# Mutational analysis of a minibinder against a DUF86 domain-containing protein

The target is a DUF86 domain-containing protein from Burkholderiaceae.

Target sequence: MNAKQRQLRLHDYFEHMLEASRLCAAYLAGINKAEFFASRMIQQAVLMNIVIIGETATQIRDEHPDFVKANVNPAVPWHKMIGMRNRMAHGYFDTDFEFVWDTVKTHLPLLEHFIATRIEPQNGPESDGATPSSPDFGM

Starting binder sequence: SEELTEEEIEENRNFLKALRKERDSMLRLARRNGGRSEREFRKIFARELERLRKVMPLAPEQDRQVRELAEEMAQ

A model of the two together, with the target as the first chain:
Amino acid sequence: MNAKQRQLRLHDYFEHMLEASRLCAAYLAGINKAEFFASRMIQQAVLMNIVIIGETATQIRDEHPDFVKANVNPAVPWHKMIGMRNRMAHGYFDTDFEFVWDTVKTHLPLLEHFIATRIEPQNGPESDGATPSSPDFGM
Amino acid sequence: SEELTEEEIEENRNFLKALRKERDSMLRLARRNGGRSEREFRKIFARELERLRKVMPLAPEQDRQVRELAEEMAQ
Repeated sequence: MNAKQRQLRLHDYFEHMLEASRLCAAYLAGINKAEFFASRMIQQAVLMNIVIIGETATQIRDEHPDFVKANVNPAVPWHKMIGMRNRMAHGYFDTDFEFVWDTVKTHLPLLEHFIATRIEPQNGPESDGATPSSPDFGM
Repeated sequence: SEELTEEEIEENRNFLKALRKERDSMLRLARRNGGRSEREFRKIFARELERLRKVMPLAPEQDRQVRELAEEMAQ
């Protein structure tokens, strides 16, 4: 896989992670922790998306190891993202939902910020900086 | 897309067992509570499970089992 193909797949992975993270927040919108503990439906929907984040992070580590080495988020390190998948795989429906609540409320917003700063520059100024804004010519 | 390890296959097997146990539990609840809440749960569960299937590395038989479970829940 050449560098352009690798970058396109990486961007898709980040889009999947963002979607999963935003769905977790959406499922919890307007409810408190007690309501979360009382709703098996919301628990399952959130948990599936946390597993999606962990699986996608595992794919990024396996397919883009140089990117992972170069791009560390101190608040949500790669091993923590991958651990979301591992922590859930052995006891998916016997999960500590206090931990799930904390993950969505505390860790996922930081992950979203990290991802958002990485999606924009796939052809952006940091990689080259030469002509990220081709529309300047009409001005 | 590469070869799954024996450990990964076993982890997937345990995950599928847990998914089927959850389906059975939810069907029991639905019989007690009537259909609207169950119908909403089935749609959400099926959608999120299908999204999970697309990213999860699964052996071909395991992939079929997850797809079939998602289809069952969507109905």

All structures and changes in binding described here are computational predictions, not experimental observations.

1. With E22→H + I44→D, predicted affinity falls sharply from that of the starting binder, which remains the template for further mutation. Binder E22, in helix 1, forms a salt bridge with target R40, while binder I44, in helix 2, lies against target Y27 and M41. The candidate cannot be placed reliably on the target. Losing the charge pair, putting a carboxylate against a largely nonpolar surface, or both could be responsible.

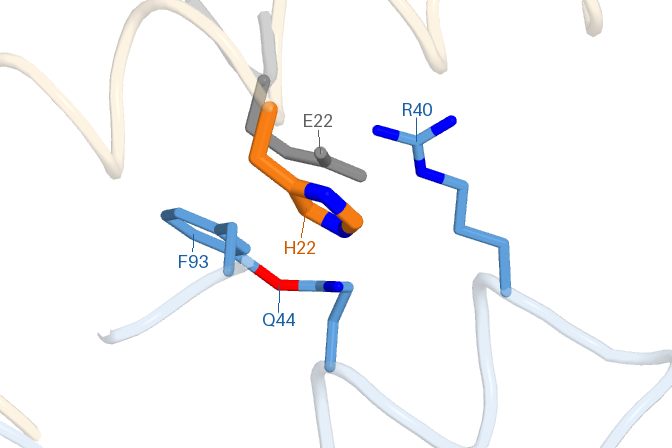
E22→H overlaid on the template's pose, with the old side chain in gray, the new one in orange and target R40, Q44 and F93 in blue. Each close-up shows one of several predicted models, with close polar atoms joined by dashes; the discussion ignores those that don't recur across predictions.

2. L19→I + R47→M is predicted to be tolerated, without gain, and the template is kept. In helix 1, binder L19 only grazes target Y92, whereas isoleucine rests against target M88. In helix 2, methionine gives up the hydrogen bond from binder R47 to target Y27 and finds no lasting partner. The backbone hydrogen bond between binder V55 and target Q59 also disappears, so these bonds may matter little or be offset by the new contact.

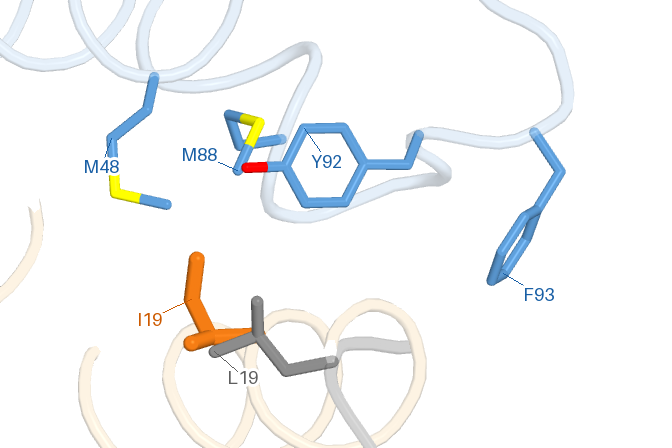
L19→I with target M48, M88, Y92 and F93.

3. The candidate carrying A18→Q + L52→K comes out far behind in the prediction and is set aside. In the template, binder A18 (helix 1) touches target F93, and binder L52 (helix 2) meets target V51 and I52. Both mutations bring polar groups to hydrophobic contacts, which may explain why no dependable binding mode emerges.

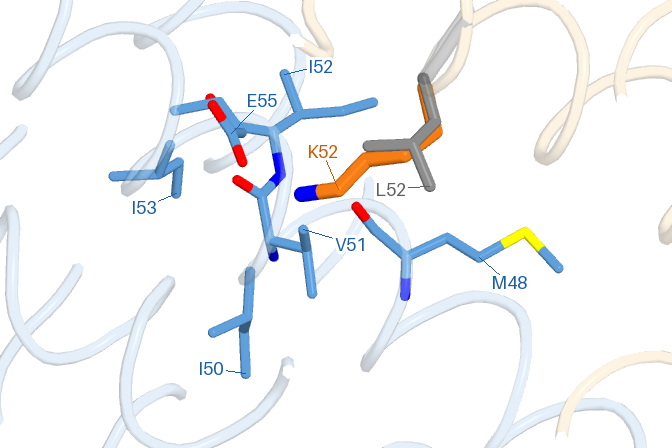
L52→K overlaid on the template's pose, near target M48, V51, I52 and E55.

4. With R51→V, predicted affinity rises greatly, and this candidate becomes the template. Binder R51, in helix 2, lies along target E19, L23 and I52, forming a salt bridge with target E19 and a hydrogen bond with target N49. Valine makes neither bond and sits against target H16 and I52. Elsewhere, binder N12, L29 and R36 gain contacts with target R85, M41 and D136, respectively, while binder E48 leaves target Y27 and binder L52 leaves target I52. The smaller side chain may let the helices settle more favorably, since its own contacts do not explain the gain.

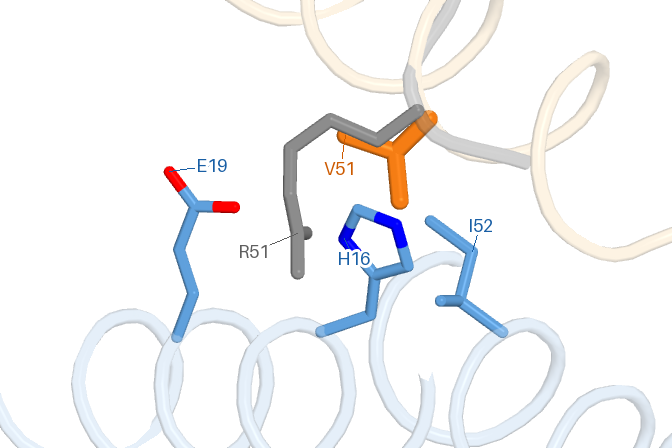
R51→V with target H16, E19 and I52, the earlier binder superposed on the new pose.

5. M26→Y is predicted to be severely damaging and is not retained. Binder M26, in helix 1, fits among target R40, M41 and Q44, and with tyrosine the complex is no longer modelled with confidence. A rigid aromatic ring probably cannot follow the contours that flexible methionine does.

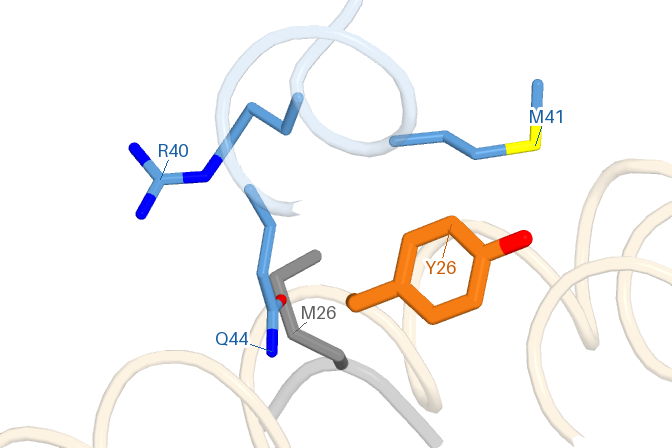
M26→Y with target R40, M41 and Q44.

6. M26→R + E48→P also comes out far behind in the prediction, leaving the template unchanged. Binder E48, in helix 2, contacts target M48 and I52 and hydrogen-bonds to target N49. Proline would remove that bond and could distort the helix, while arginine at position 26 would bring a positive charge near target R40. The candidate's placement is too uncertain to distinguish these explanations.

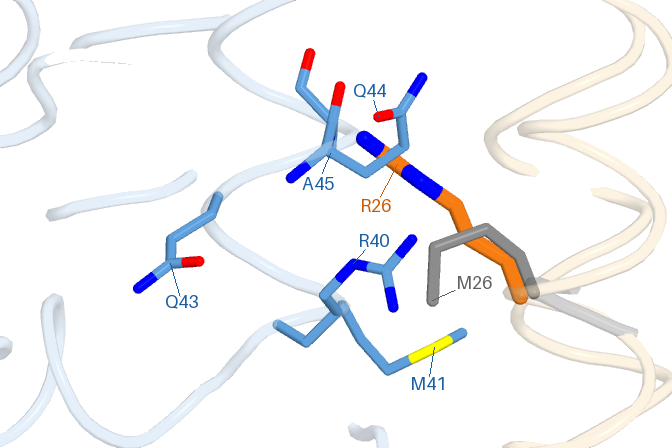
M26→R overlaid on the template's pose, near target R40, M41 and Q44.

7. For S37→E + E48→Q, predicted affinity increases, and both helix 2 mutations enter the template. Binder S37 touches target F137 and hydrogen-bonds to its backbone, whereas glutamate lies against target M41. Glutamine at position 48 stays against target M48 and I52 but trades the hydrogen bond with target N49 for one with the backbone of target A45. Binder R36 and I44 lose contact with target D136 and F137, respectively. A neutral amide may suit this partly hydrophobic site better than a carboxylate, although neither mutation can be credited alone.

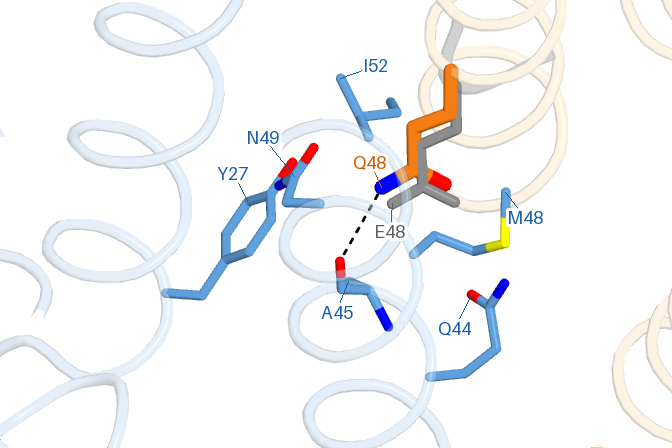
E48→Q with target A45, M48, N49 and I52.

8. V55→F makes predicted affinity fall steeply, so valine stays. Binder V55, at the end of helix 2, sits against target H16 and E55. The phenylalanine candidate has no well-defined position on the target, suggesting that the site lacks room for the ring.

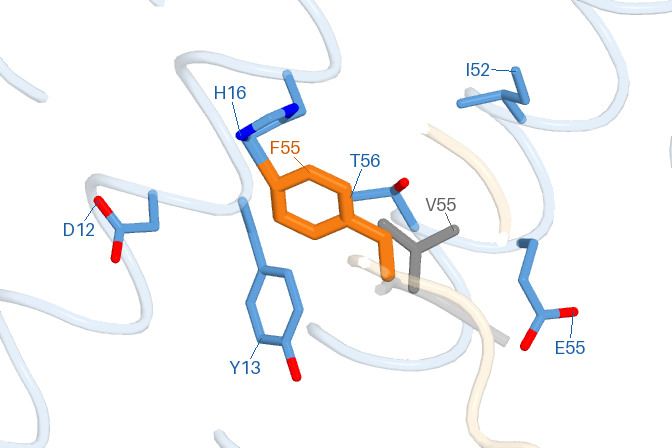
V55→F with target H16, I52, E55 and T56.

9. F45→N + V55→S is predicted to be highly damaging and is dropped. Binder F45, in helix 2, covers target Q44 and M48, and binder V55 abuts target H16 and E55. No trustworthy complex is obtained, plausibly because the smaller, polar replacements offer too little nonpolar surface at one or both sites.

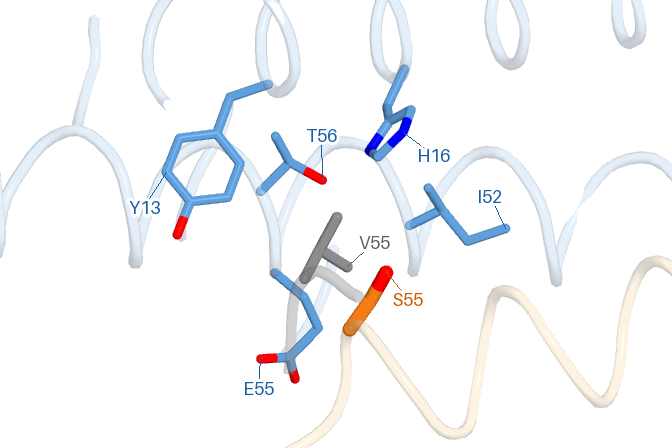
V55→S with target H16, I52, E55 and T56.

10. L19→W + V55→Y comes out far behind in the prediction, and the template stands. Binder L19 contacts target M48 in this template, and binder V55 remains beside target H16 and E55. Large aromatic side chains could crowd either site, in line with the result for phenylalanine at position 55, but the modelled arrangement is too doubtful to confirm this.

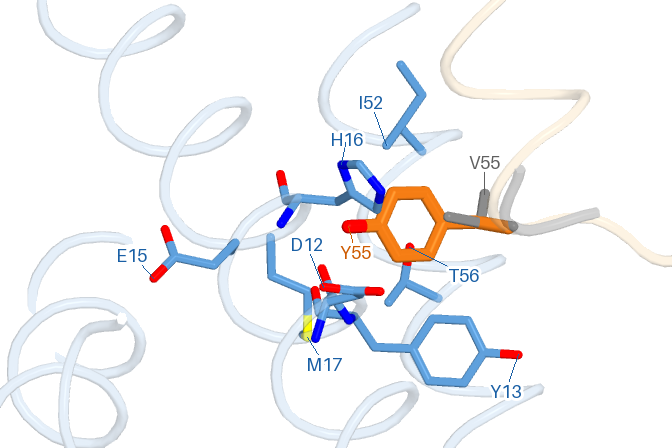
V55→Y overlaid on the template's pose, near target Y13, H16, I52 and T56.

11. With E22→A + M26→Q, predicted affinity decreases greatly, and neither mutation is kept. Binder E22 forms a salt bridge with target R40, hydrogen-bonds to target Y92 and touches target Q44, Y92 and F93. Alanine retains only target Q44. At position 26, glutamine exchanges contacts with target R40 and Q44 for target M41, including a hydrogen bond to its backbone. The binder shifts, gaining contact with target L23 and Q59 while its E37 and F41 leave target M41. These gains apparently cannot replace the hold around target R40.

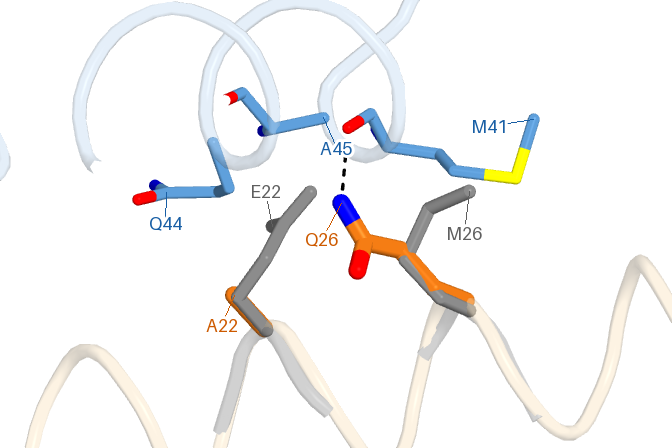
E22→A + M26→Q with target M41, Q44 and A45, the earlier binder superposed on the new pose.

12. M26→E comes out behind in the prediction and is not adopted. Glutamate contacts target R40 and M41 and hydrogen-bonds to their backbone, but lacks methionine's contact with target Q44. The binder again moves: its E11 and F15 reach target A89 and L47, respectively, while its E22 no longer rests against target Q44 and Y92 and its L29 leaves target R40. The new polar bonds seem a poor substitute for methionine's nonpolar fit.

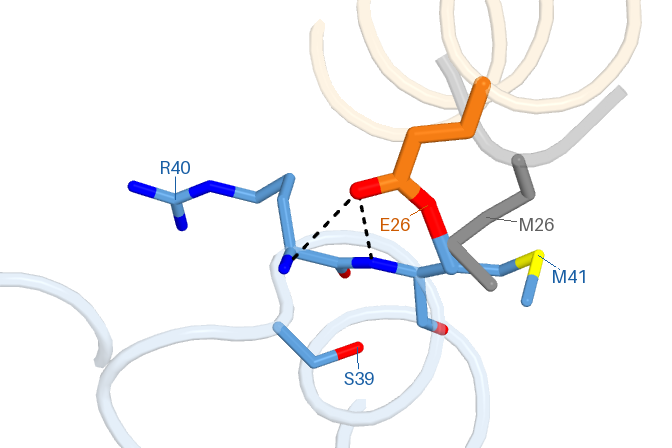
M26→E with target S39, R40 and M41, the earlier binder superposed on the new pose.

13. For M26→R + Q48→F, predicted affinity falls far below that of the template, which is retained. The candidate cannot be positioned with any certainty. Arginine may again be repelled by target R40, and phenylalanine, although hydrophobic like target M48 and I52, cannot reproduce the hydrogen bond from binder Q48 to the backbone of target A45.

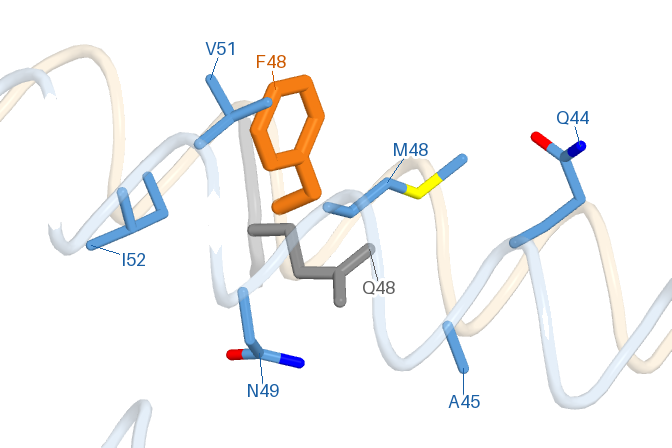
Q48→F with target Q44, A45, M48 and I52.

14. L29→A is predicted to be strongly damaging, so leucine is kept. Binder L29, in helix 1, leans on target R40 and M41, whereas alanine makes no persistent contact. Because this mutation stands alone, it suggests that the patch needs a hydrophobic side chain long enough to reach it.

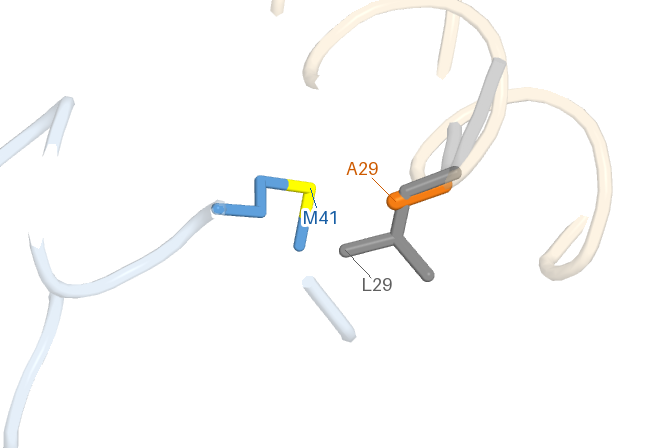
L29→A with target M41, the earlier binder superposed on the new pose.

15. A18→Q leaves predicted affinity essentially unchanged and is not carried forward. Binder A18 now merely brushes target Y92 and F93, and glutamine is similarly marginal against target M88. The salt bridge from binder E11 to target R85 and the contact of binder E22 with target Q44 are lost at little apparent cost. This tolerance points to L52→K as the likelier problem in candidate 3, although the templates differ.

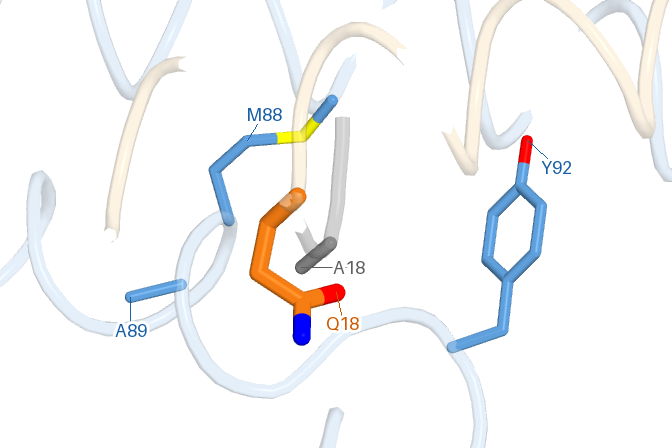
A18→Q with target M88, A89 and Y92.

16. I44→R + V51→R is predicted to be advantageous and gives the new template. Binder I44 only skims target Y27 and A45, whereas arginine lies against both and hydrogen-bonds to target Q44 and the backbone of target M41. The restored binder R51 keeps valine's contact with target I52 and regains the salt bridge with target E19 and the hydrogen bond with target N49. Binder Q48 adds a hydrogen bond to target Q44 but leaves target I52, and binder F45 leaves target M48. Since valine was favored at position 51 earlier, the benefit may come from binder R44 or from the changed surroundings of binder R51; the pair does not separate these possibilities.

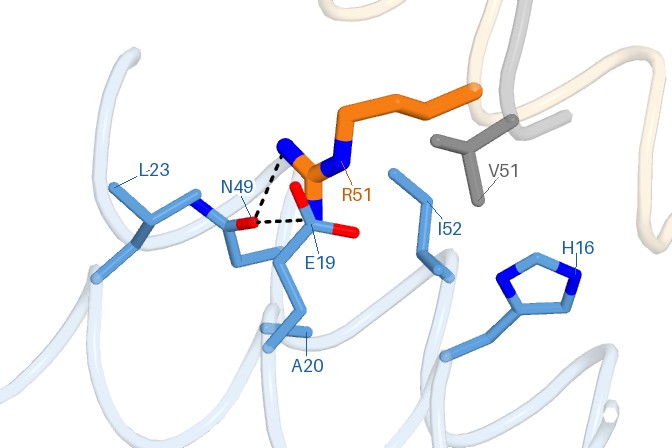
V51→R with target E19, L23, N49 and I52.

17. With E2→I + R44→W, predicted affinity decreases sharply, and the template is unchanged. Binder E2, in the N-terminal loop, scarcely reaches target M1, and isoleucine has no stable partner. Tryptophan at position 44 touches target A45 and hydrogen-bonds to target Y27, but lacks arginine's bonds to target M41 and Q44. Binder M26, E37 and Q48 also lose interactions with target R40, M41 and Q44, respectively, although binder V55 gains target E55. These losses make R44→W the more probable cause.

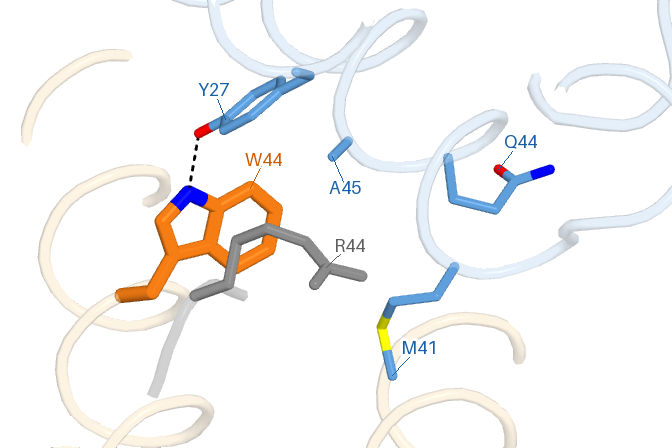
R44→W with target Y27, M41, Q44 and A45.

The best design overall is candidate 16, which comes out far ahead of the starting binder in the prediction. It carries S37→E + I44→R + E48→Q, with position 51 returned to arginine.

Final binder sequence: SEELTEEEIEENRNFLKALRKERDSMLRLARRNGGREEREFRKRFARQLERLRKVMPLAPEQDRQVRELAEEMAQ

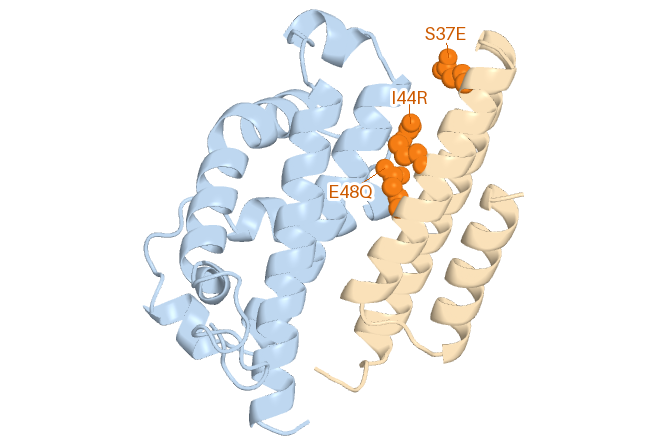
The final complex, with the target in pale blue, the binder in pale orange and the side chains that differ from the start as orange spheres.

The predictions favor a binder whose helices both engage the target helix running from R40 through M41, Q44 and M48 to I52. On binder helix 1, they favor flexible methionine at position 26 and leucine at 29 against target R40 and M41. They probably also favor glutamate at 22, which pairs with target R40. On binder helix 2, the preferred combination has glutamate at 37 against target M41, with arginine at 44 and glutamine at 48 hydrogen-bonding to target Q44 and the nearby backbone, although these preferences rest on paired mutations. Binder position 51 takes valine or arginine depending on context, and position 55 is best served by compact valine beside target H16.

The clearest changes to avoid in the binder are shortening L29 to alanine, replacing M26 with an aromatic or charged residue, and placing a ring at position 55. Paired mutations also argue, less directly, against aspartate or tryptophan at 44, proline or phenylalanine at 48, and polar replacements for F45 or L52. Modest changes at binder positions 18 and 19 are predicted to be tolerated but bring no gain.